The target was a carbohydrate kinase PfkB domain-containing protein from Bacteria candidate phyla.

Target sequence: MVRIISVGAGVQDVFLSHSDALKPVCENPEHCFTELELGSKIDVNQINFSTGGGATNGAVTFARQGHNAVFMGVIGDDPAGQSVLDDLDKEGVDTSLVVTSEQYNTGYSVLLLAPNGERTILTYRGASTHYHPQDFNFDNLEADWLYVSTLAGQMKILHSLFSKAKQKGIKICFNPGKKELAQRDLLVGLLEDVDVLSVNKQEMQQLVSGEDLESLVRHGLNLVPTVLVTDGPNGSIASDGKAIVRAGMYHDKPSIDRTGAGDAFASGFLSQWANGASLKESVLFASANASSVVNYIGAKTGILHQGTDLHEMPIHEKAV

Starting minibinder: REYEYIFEMPIKDREGDDWILYFYPYYYEDEDGDSYQFQLTLFFENPDDPSRNRSVTLEYTRR

All structures and binding outcomes here are computational predictions, and none was measured.

## Mutant 1: Phe38

With phenylalanine 38 changed to lysine, the binder was predicted to bind much more weakly, and the starting design remained the current lead. Phe38, on the binder's third strand, had rested against the target's Val14, Leu16, Ile47 and Phe49. The lysine mutant could not be placed reliably on the target, probably because this hydrophobic patch offered nothing to offset the cost of burying a charge.

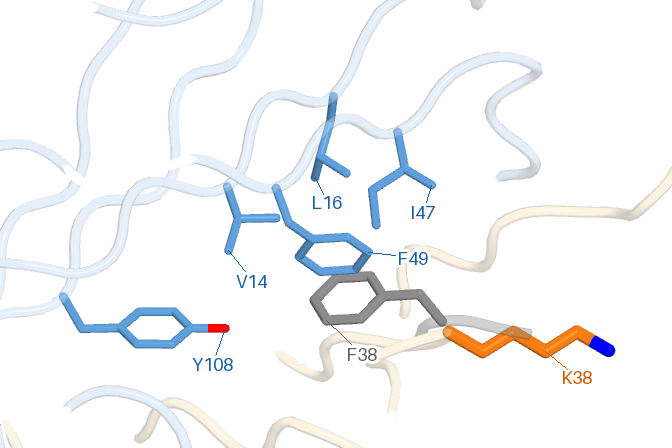
Phenylalanine 38 to lysine, with the old side chain gray, the new one orange, and target Val14, Leu16, Ile47, Phe49 and Tyr108 blue. These views use one predicted model apiece and draw its polar contacts as dashes; some don't hold up in repeat predictions, and the text doesn't count them.

## Mutant 2: Tyr36 and Thr57

Mutating tyrosine 36 to phenylalanine and threonine 57 to valine gave tighter predicted binding, and this mutant became the current lead. On the third strand, Phe36 kept the tyrosine's contact with target Phe49 and also reached Ile47. On the fourth, Val57 preserved the backbone hydrogen bonds to target Ser40 and Ile42 and still lay against Lys41. Binder Tyr27 and Val56 lost touch with target Phe49 and Leu38, respectively. Both mutations removed a hydroxyl, which may have suited packing against hydrocarbon, but their contributions could not be separated.

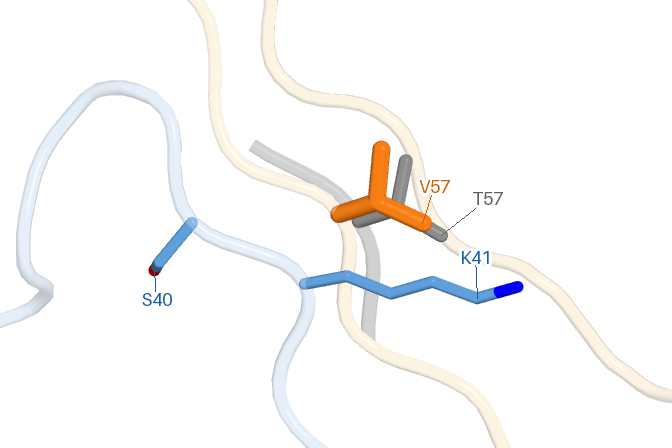
Threonine 57 to valine, beside target Ser40 and Lys41.

## Mutant 3: Ser55 and Tyr60

The combination of serine 55 to lysine and tyrosine 60 to glutamine was predicted to bind far more weakly than the current lead. Lys55 retained the backbone hydrogen bond to target Gly39. Further along the fourth strand, Tyr60 had covered target Val44, Asn45, Gln46 and Ile47, whereas glutamine met only Ile47. Binder Phe36 also lost its packing, although Thr61 gained a backbone bond to target Val44. Losing the ring seemed the likelier cause, but the lysine could not be cleared.

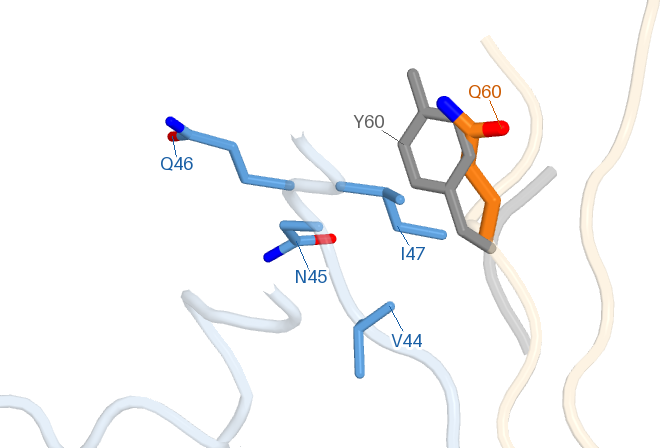
Tyrosine 60 to glutamine, with target Val44, Asn45, Gln46 and Ile47.

## Mutant 4: Tyr5

Changing tyrosine 5 to aspartate weakened predicted binding. From the binder's first strand, Tyr5 had contacted target Asp78 and Tyr108 and hydrogen-bonded to the backbone of Ala80. Aspartate gave up those interactions and put a negative charge near target Asp78, so repulsion may have compounded the lost packing.

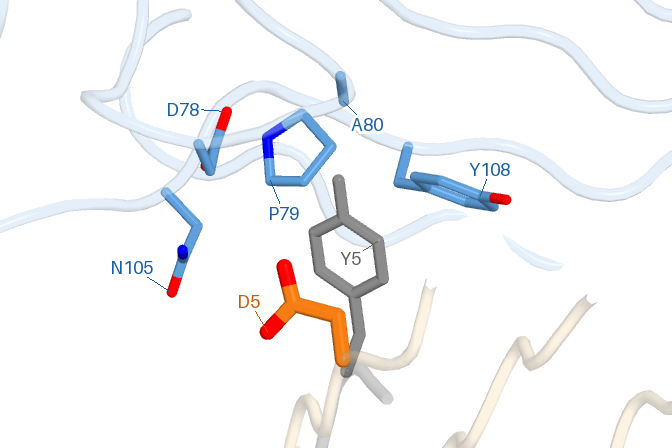
Tyrosine 5 to aspartate, near target Asp78, Ala80 and Tyr108.

## Mutant 5: Leu58 and Tyr60

A mutant carrying leucine 58 to phenylalanine and tyrosine 60 to phenylalanine was predicted to bind more weakly. The local contacts did not explain this: Phe58 kept target Leu16, Leu36 and Ile42 and added Leu112, while Phe60 covered the same stretch as the tyrosine. Elsewhere, among other shifts, binder Tyr5 lost its hydrogen bond to target Ala80 and binder Phe36 left target Ile47, so the sheet may have settled less favorably.

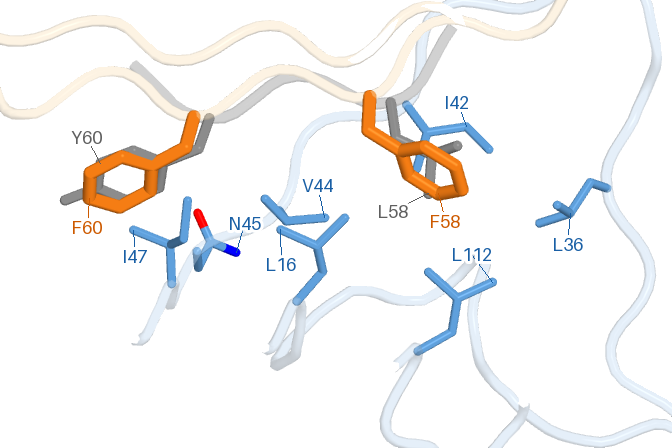
Leucine 58 and tyrosine 60 to phenylalanine, among target Leu16, Leu36, Ile42, Val44, Ile47 and Leu112.

## Mutant 6: Tyr5

Tyrosine 5 to arginine gave weaker predicted binding than the current lead. Although a positive charge might have paired with target Asp78, the arginine only grazed target Asn105. The tyrosine's packing and hydrogen bond were gone, which suggested that shape mattered more here than complementary charge.

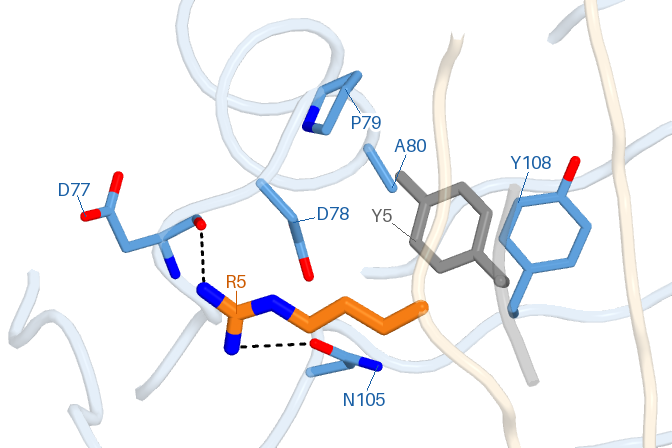
Tyrosine 5 to arginine, with target Asp77, Asp78, Ala80, Asn105 and Tyr108.

## Mutant 7: Ser55 and Val56

With serine 55 changed to arginine and valine 56 to leucine, the binder was predicted to bind more weakly. Arg55 kept the backbone bond to target Gly39, and Leu56 added target Ser40 to the valine's contacts with Leu36 and Ile42. The losses lay further off, where binder Tyr5, Phe7 and Phe36 parted from target Ala80, Asn105 and Ile47, respectively. A beta-branched valine may have supported the strand better, though either mutation could have been responsible.

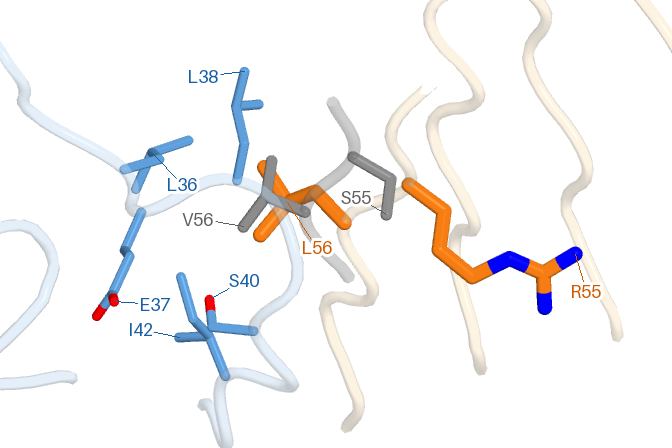
Valine 56 to leucine and serine 55 to arginine, along target Leu36, Glu37, Leu38, Ser40 and Ile42.

## Mutant 8: Phe7

Predicted binding weakened when phenylalanine 7 was mutated to tryptophan. This first-strand position still met target Tyr108 and Tyr124, but no longer Asn105. Binder Ile6 gained a hydrogen bond to that asparagine, while binder Tyr5 lost its own to target Ala80. The larger ring apparently disturbed its neighbors without reaching any new partner.

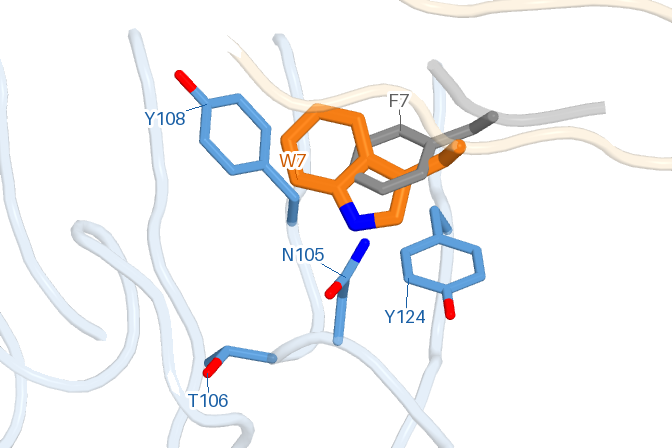
Phenylalanine 7 to tryptophan, beside target Asn105, Thr106, Tyr108 and Tyr124.

## Mutant 9: Phe23

The phenylalanine 23 to tryptophan mutant was predicted to bind much more tightly and became the current lead, retaining Phe36 and Val57. From the second strand, Phe23 had touched target Val110 and Leu122. Tryptophan kept both and extended to Tyr108, Thr123 and Tyr124. The indole probably covered strand surface that the smaller ring had left open, outweighing the contacts that binder Phe7, Leu42 and Leu58 gave up.

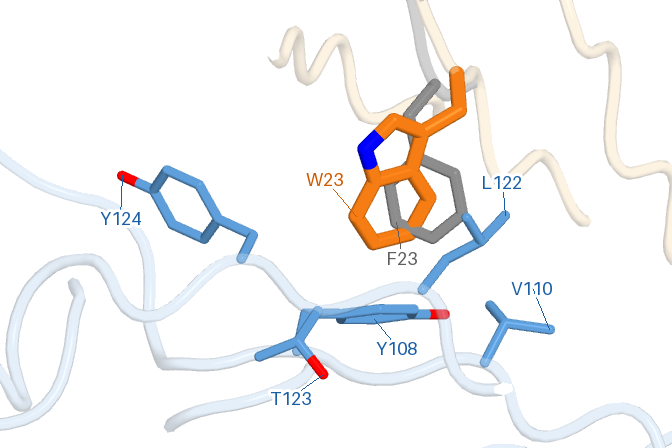
Phenylalanine 23 to tryptophan, against target Tyr108, Val110, Leu122, Thr123 and Tyr124.

## Mutant 10: Leu42

Mutating leucine 42 to arginine made predicted binding far weaker. In the current lead, this third-strand leucine only brushed target Leu36 and Leu122, and arginine found no consistent partner. So little lost contact did not account for so large an effect. A charge may have been costly beside those hydrophobic residues, or it may have unsettled the binder's own sheet.

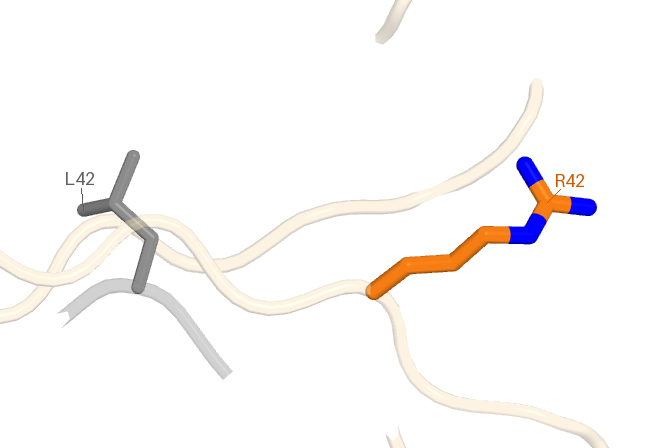
Leucine 42 to arginine, with the old binder superimposed on the new pose.

## Mutant 11: Tyr5

With tyrosine 5 changed to leucine, the binder was expected to bind much more weakly. Tyr5 in the current lead lay against target Asp78, Asn105 and Tyr108 and hydrogen-bonded to the Ala80 backbone. Leucine managed only a glancing contact with Asn105. Hydrophobicity alone seemed a poor substitute for the reach of a flat ring tipped with a hydroxyl.

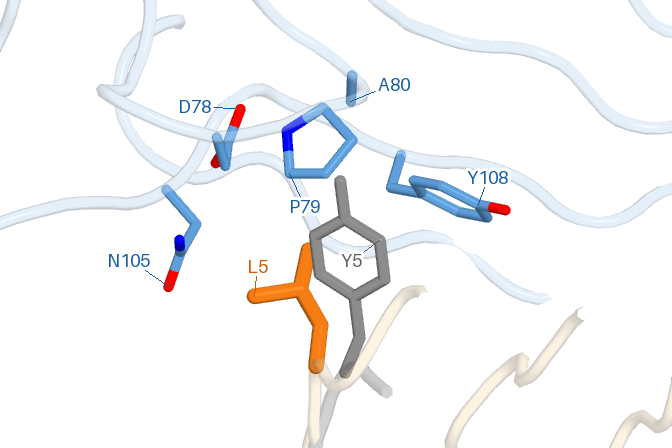
Tyrosine 5 to leucine, near target Asp78, Ala80, Asn105 and Tyr108.

## Mutant 12: Trp23 and Phe38

Together, tryptophan 23 to asparagine and phenylalanine 38 to tryptophan greatly weakened predicted binding. Asn23 held none of the indole's contacts. Trp38 stayed on target Val14, Leu16, Ile47 and Phe49, added Val110 and hydrogen-bonded to Tyr108. The vacancy at binder position 23 probably dominated, leaving it unclear whether Trp38 alone would have helped or hurt.

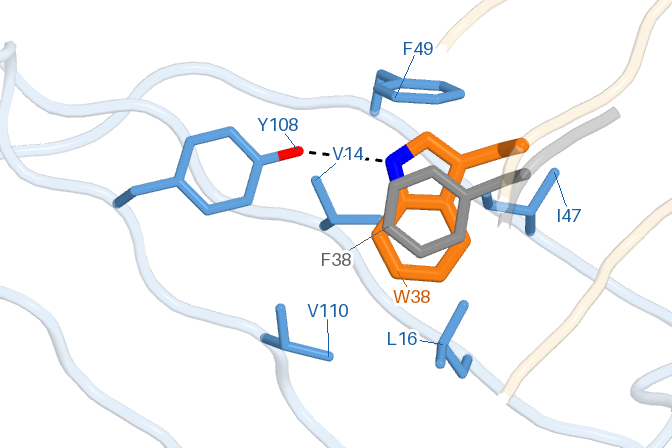
Phenylalanine 38 to tryptophan, among target Val14, Leu16, Ile47, Phe49, Tyr108 and Val110.

## Mutant 13: Phe36 and Phe38

Changing phenylalanine 36 to arginine and phenylalanine 38 to glycine produced a mutant predicted to bind far more weakly. Both rings had shared target Ile47 and Phe49, with binder Phe38 also covering target Val14 and Leu16. No dependable binding pose emerged without them. As with lysine at position 38, stripping the cover from this patch was a plausible cause, and glycine may also have loosened the strand.

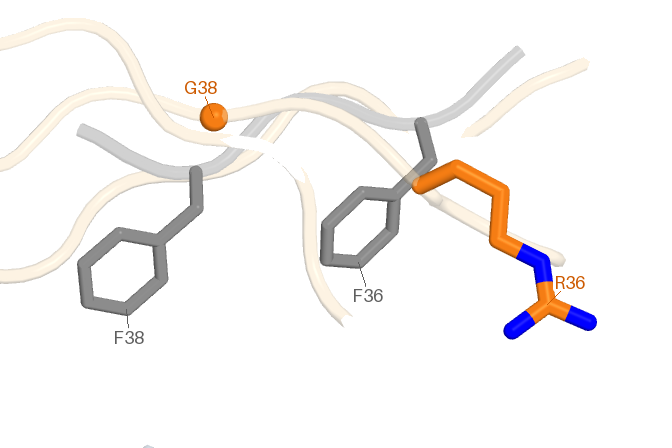
Phenylalanine 38 to glycine and phenylalanine 36 to arginine, with the old binder overlaid on the new pose.

## Mutant 14: Tyr5

The tyrosine 5 to glycine mutant was predicted to bind more weakly. With no side chain, the position lost target Asp78, Ala80, Asn105 and Tyr108. Binder Tyr3 picked up a contact with target Tyr108, which may have partly compensated.

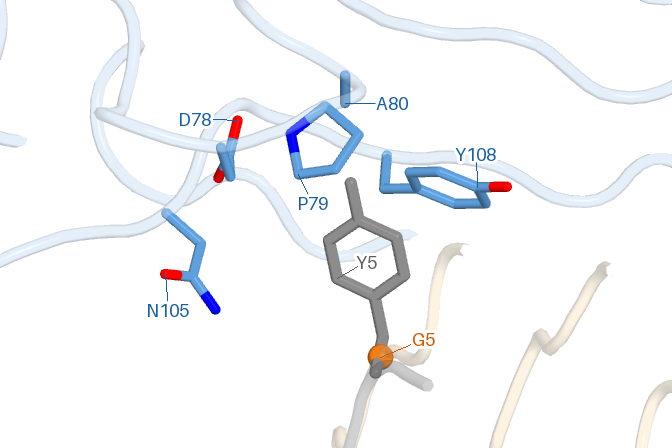
Tyrosine 5 to glycine, with target Asp78, Pro79, Ala80, Asn105 and Tyr108.

## Mutant 15: Tyr60

Predicted binding became much weaker when tyrosine 60 was changed to asparagine. Asn60 hydrogen-bonded to the backbone of target Val44 and still touched Ile47, but the ring's packing along Val44, Asn45 and Gln46 was lost. Alongside the earlier glutamine result, this single mutation suggested that a small amide could not replace a broad aromatic face here.

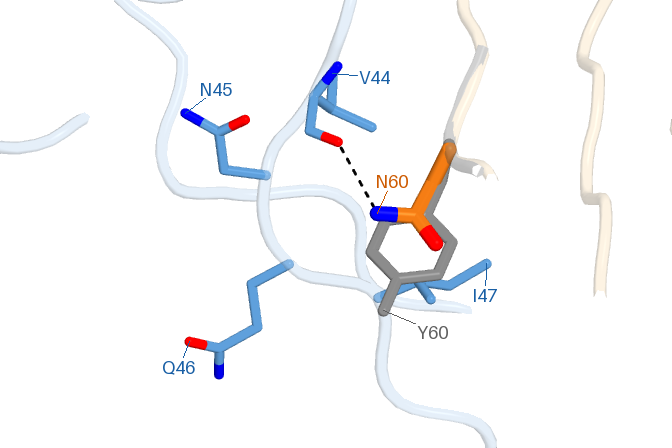
Tyrosine 60 to asparagine, beside target Val44, Asn45, Gln46 and Ile47.

## Mutant 16: Tyr3

Tyrosine 3 to lysine led to weaker predicted binding. Both side chains reached target Pro79 from the first strand, so the contacts offered no clear explanation. Aromatic rings often stack well on proline, and a flexible lysine may have made a poorer version of the same contact.

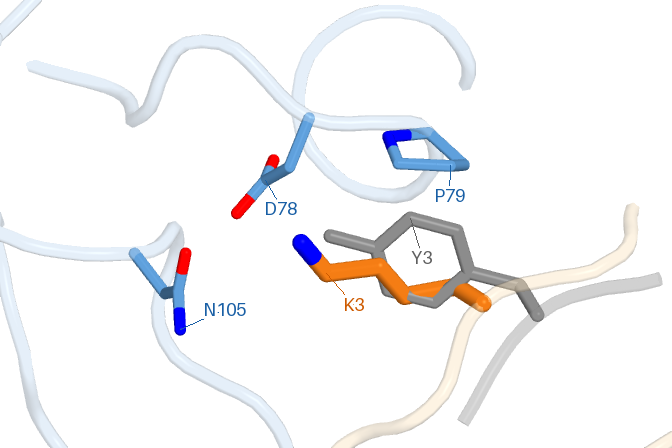
Tyrosine 3 to lysine, near target Asp78, Pro79 and Asn105.

## Mutant 17: Trp23 and Leu42

The pairing of tryptophan 23 to tyrosine with leucine 42 to tryptophan was predicted to bind much more weakly than the current lead. Of the indole's target partners, Tyr23 kept only Leu122. Trp42 packed more fully against target Leu36 and Leu122, but binder Val56 and Leu58 lost target Ile42 and Leu36, respectively. The smaller ring at position 23 was a likely cause, possibly with crowding at position 42.

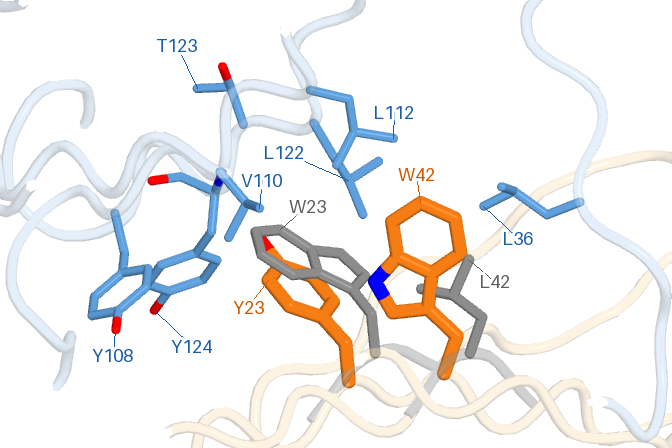
Tryptophan 23 to tyrosine and leucine 42 to tryptophan, with target Leu36, Tyr108, Val110, Leu122 and Tyr124.

## What the target wanted

Mutant 9 was the best design overall and was predicted to bind far more tightly than the start. It carried phenylalanine 23 to tryptophan, tyrosine 36 to phenylalanine and threonine 57 to valine.

Final minibinder: REYEYIFEMPIKDREGDDWILYWYPYYYEDEDGDSFQFQLTLFFENPDDPSRNRSVVLEYTRR

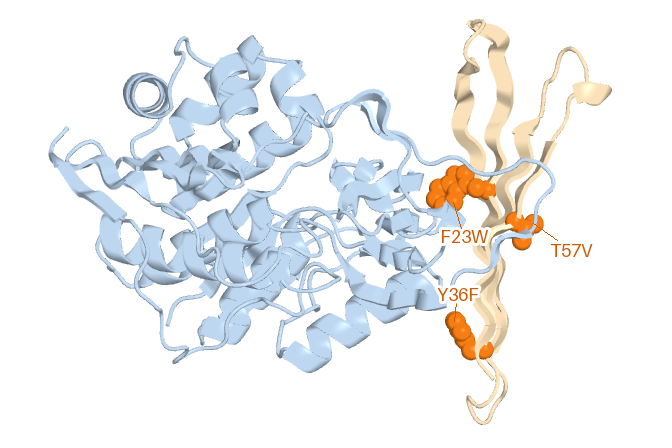
The final complex, with the target pale blue, the binder pale orange and the side chains that differ from the start as orange spheres.

The predictions favored a sheet that laid aromatic side chains across the target's strands. Binder position 23 did best with tryptophan, spanning target Tyr108, Val110 and Leu122 through Tyr124. Phenylalanine at 38, supported by another at 36, suited the target patch of Val14, Leu16, Ile47 and Phe49. Tyrosine was preferred at 60, along target Val44 through Ile47; at 5, where it reached the target's Ala80 backbone; and at 3, against target Pro79.

At the sheet's edge, the favored design paired the backbone of binder residues 55, 57 and 59 with target Gly39, Ser40, Ile42 and Val44. Target Lys41 packed against binder Val57 and formed a salt bridge with binder Glu59, a position that was never varied.

The predictions argued against positive charge at binder positions 38 and 42, small polar residues at 23 and 60, and every replacement tried for Tyr5. Extra bulk was favored at 23, where it reached new target surface, but mutants with larger hydrophobic residues at 7, 38, 42, 56 or 58 were all predicted to bind more weakly, although of these only the change at 7 was tested alone.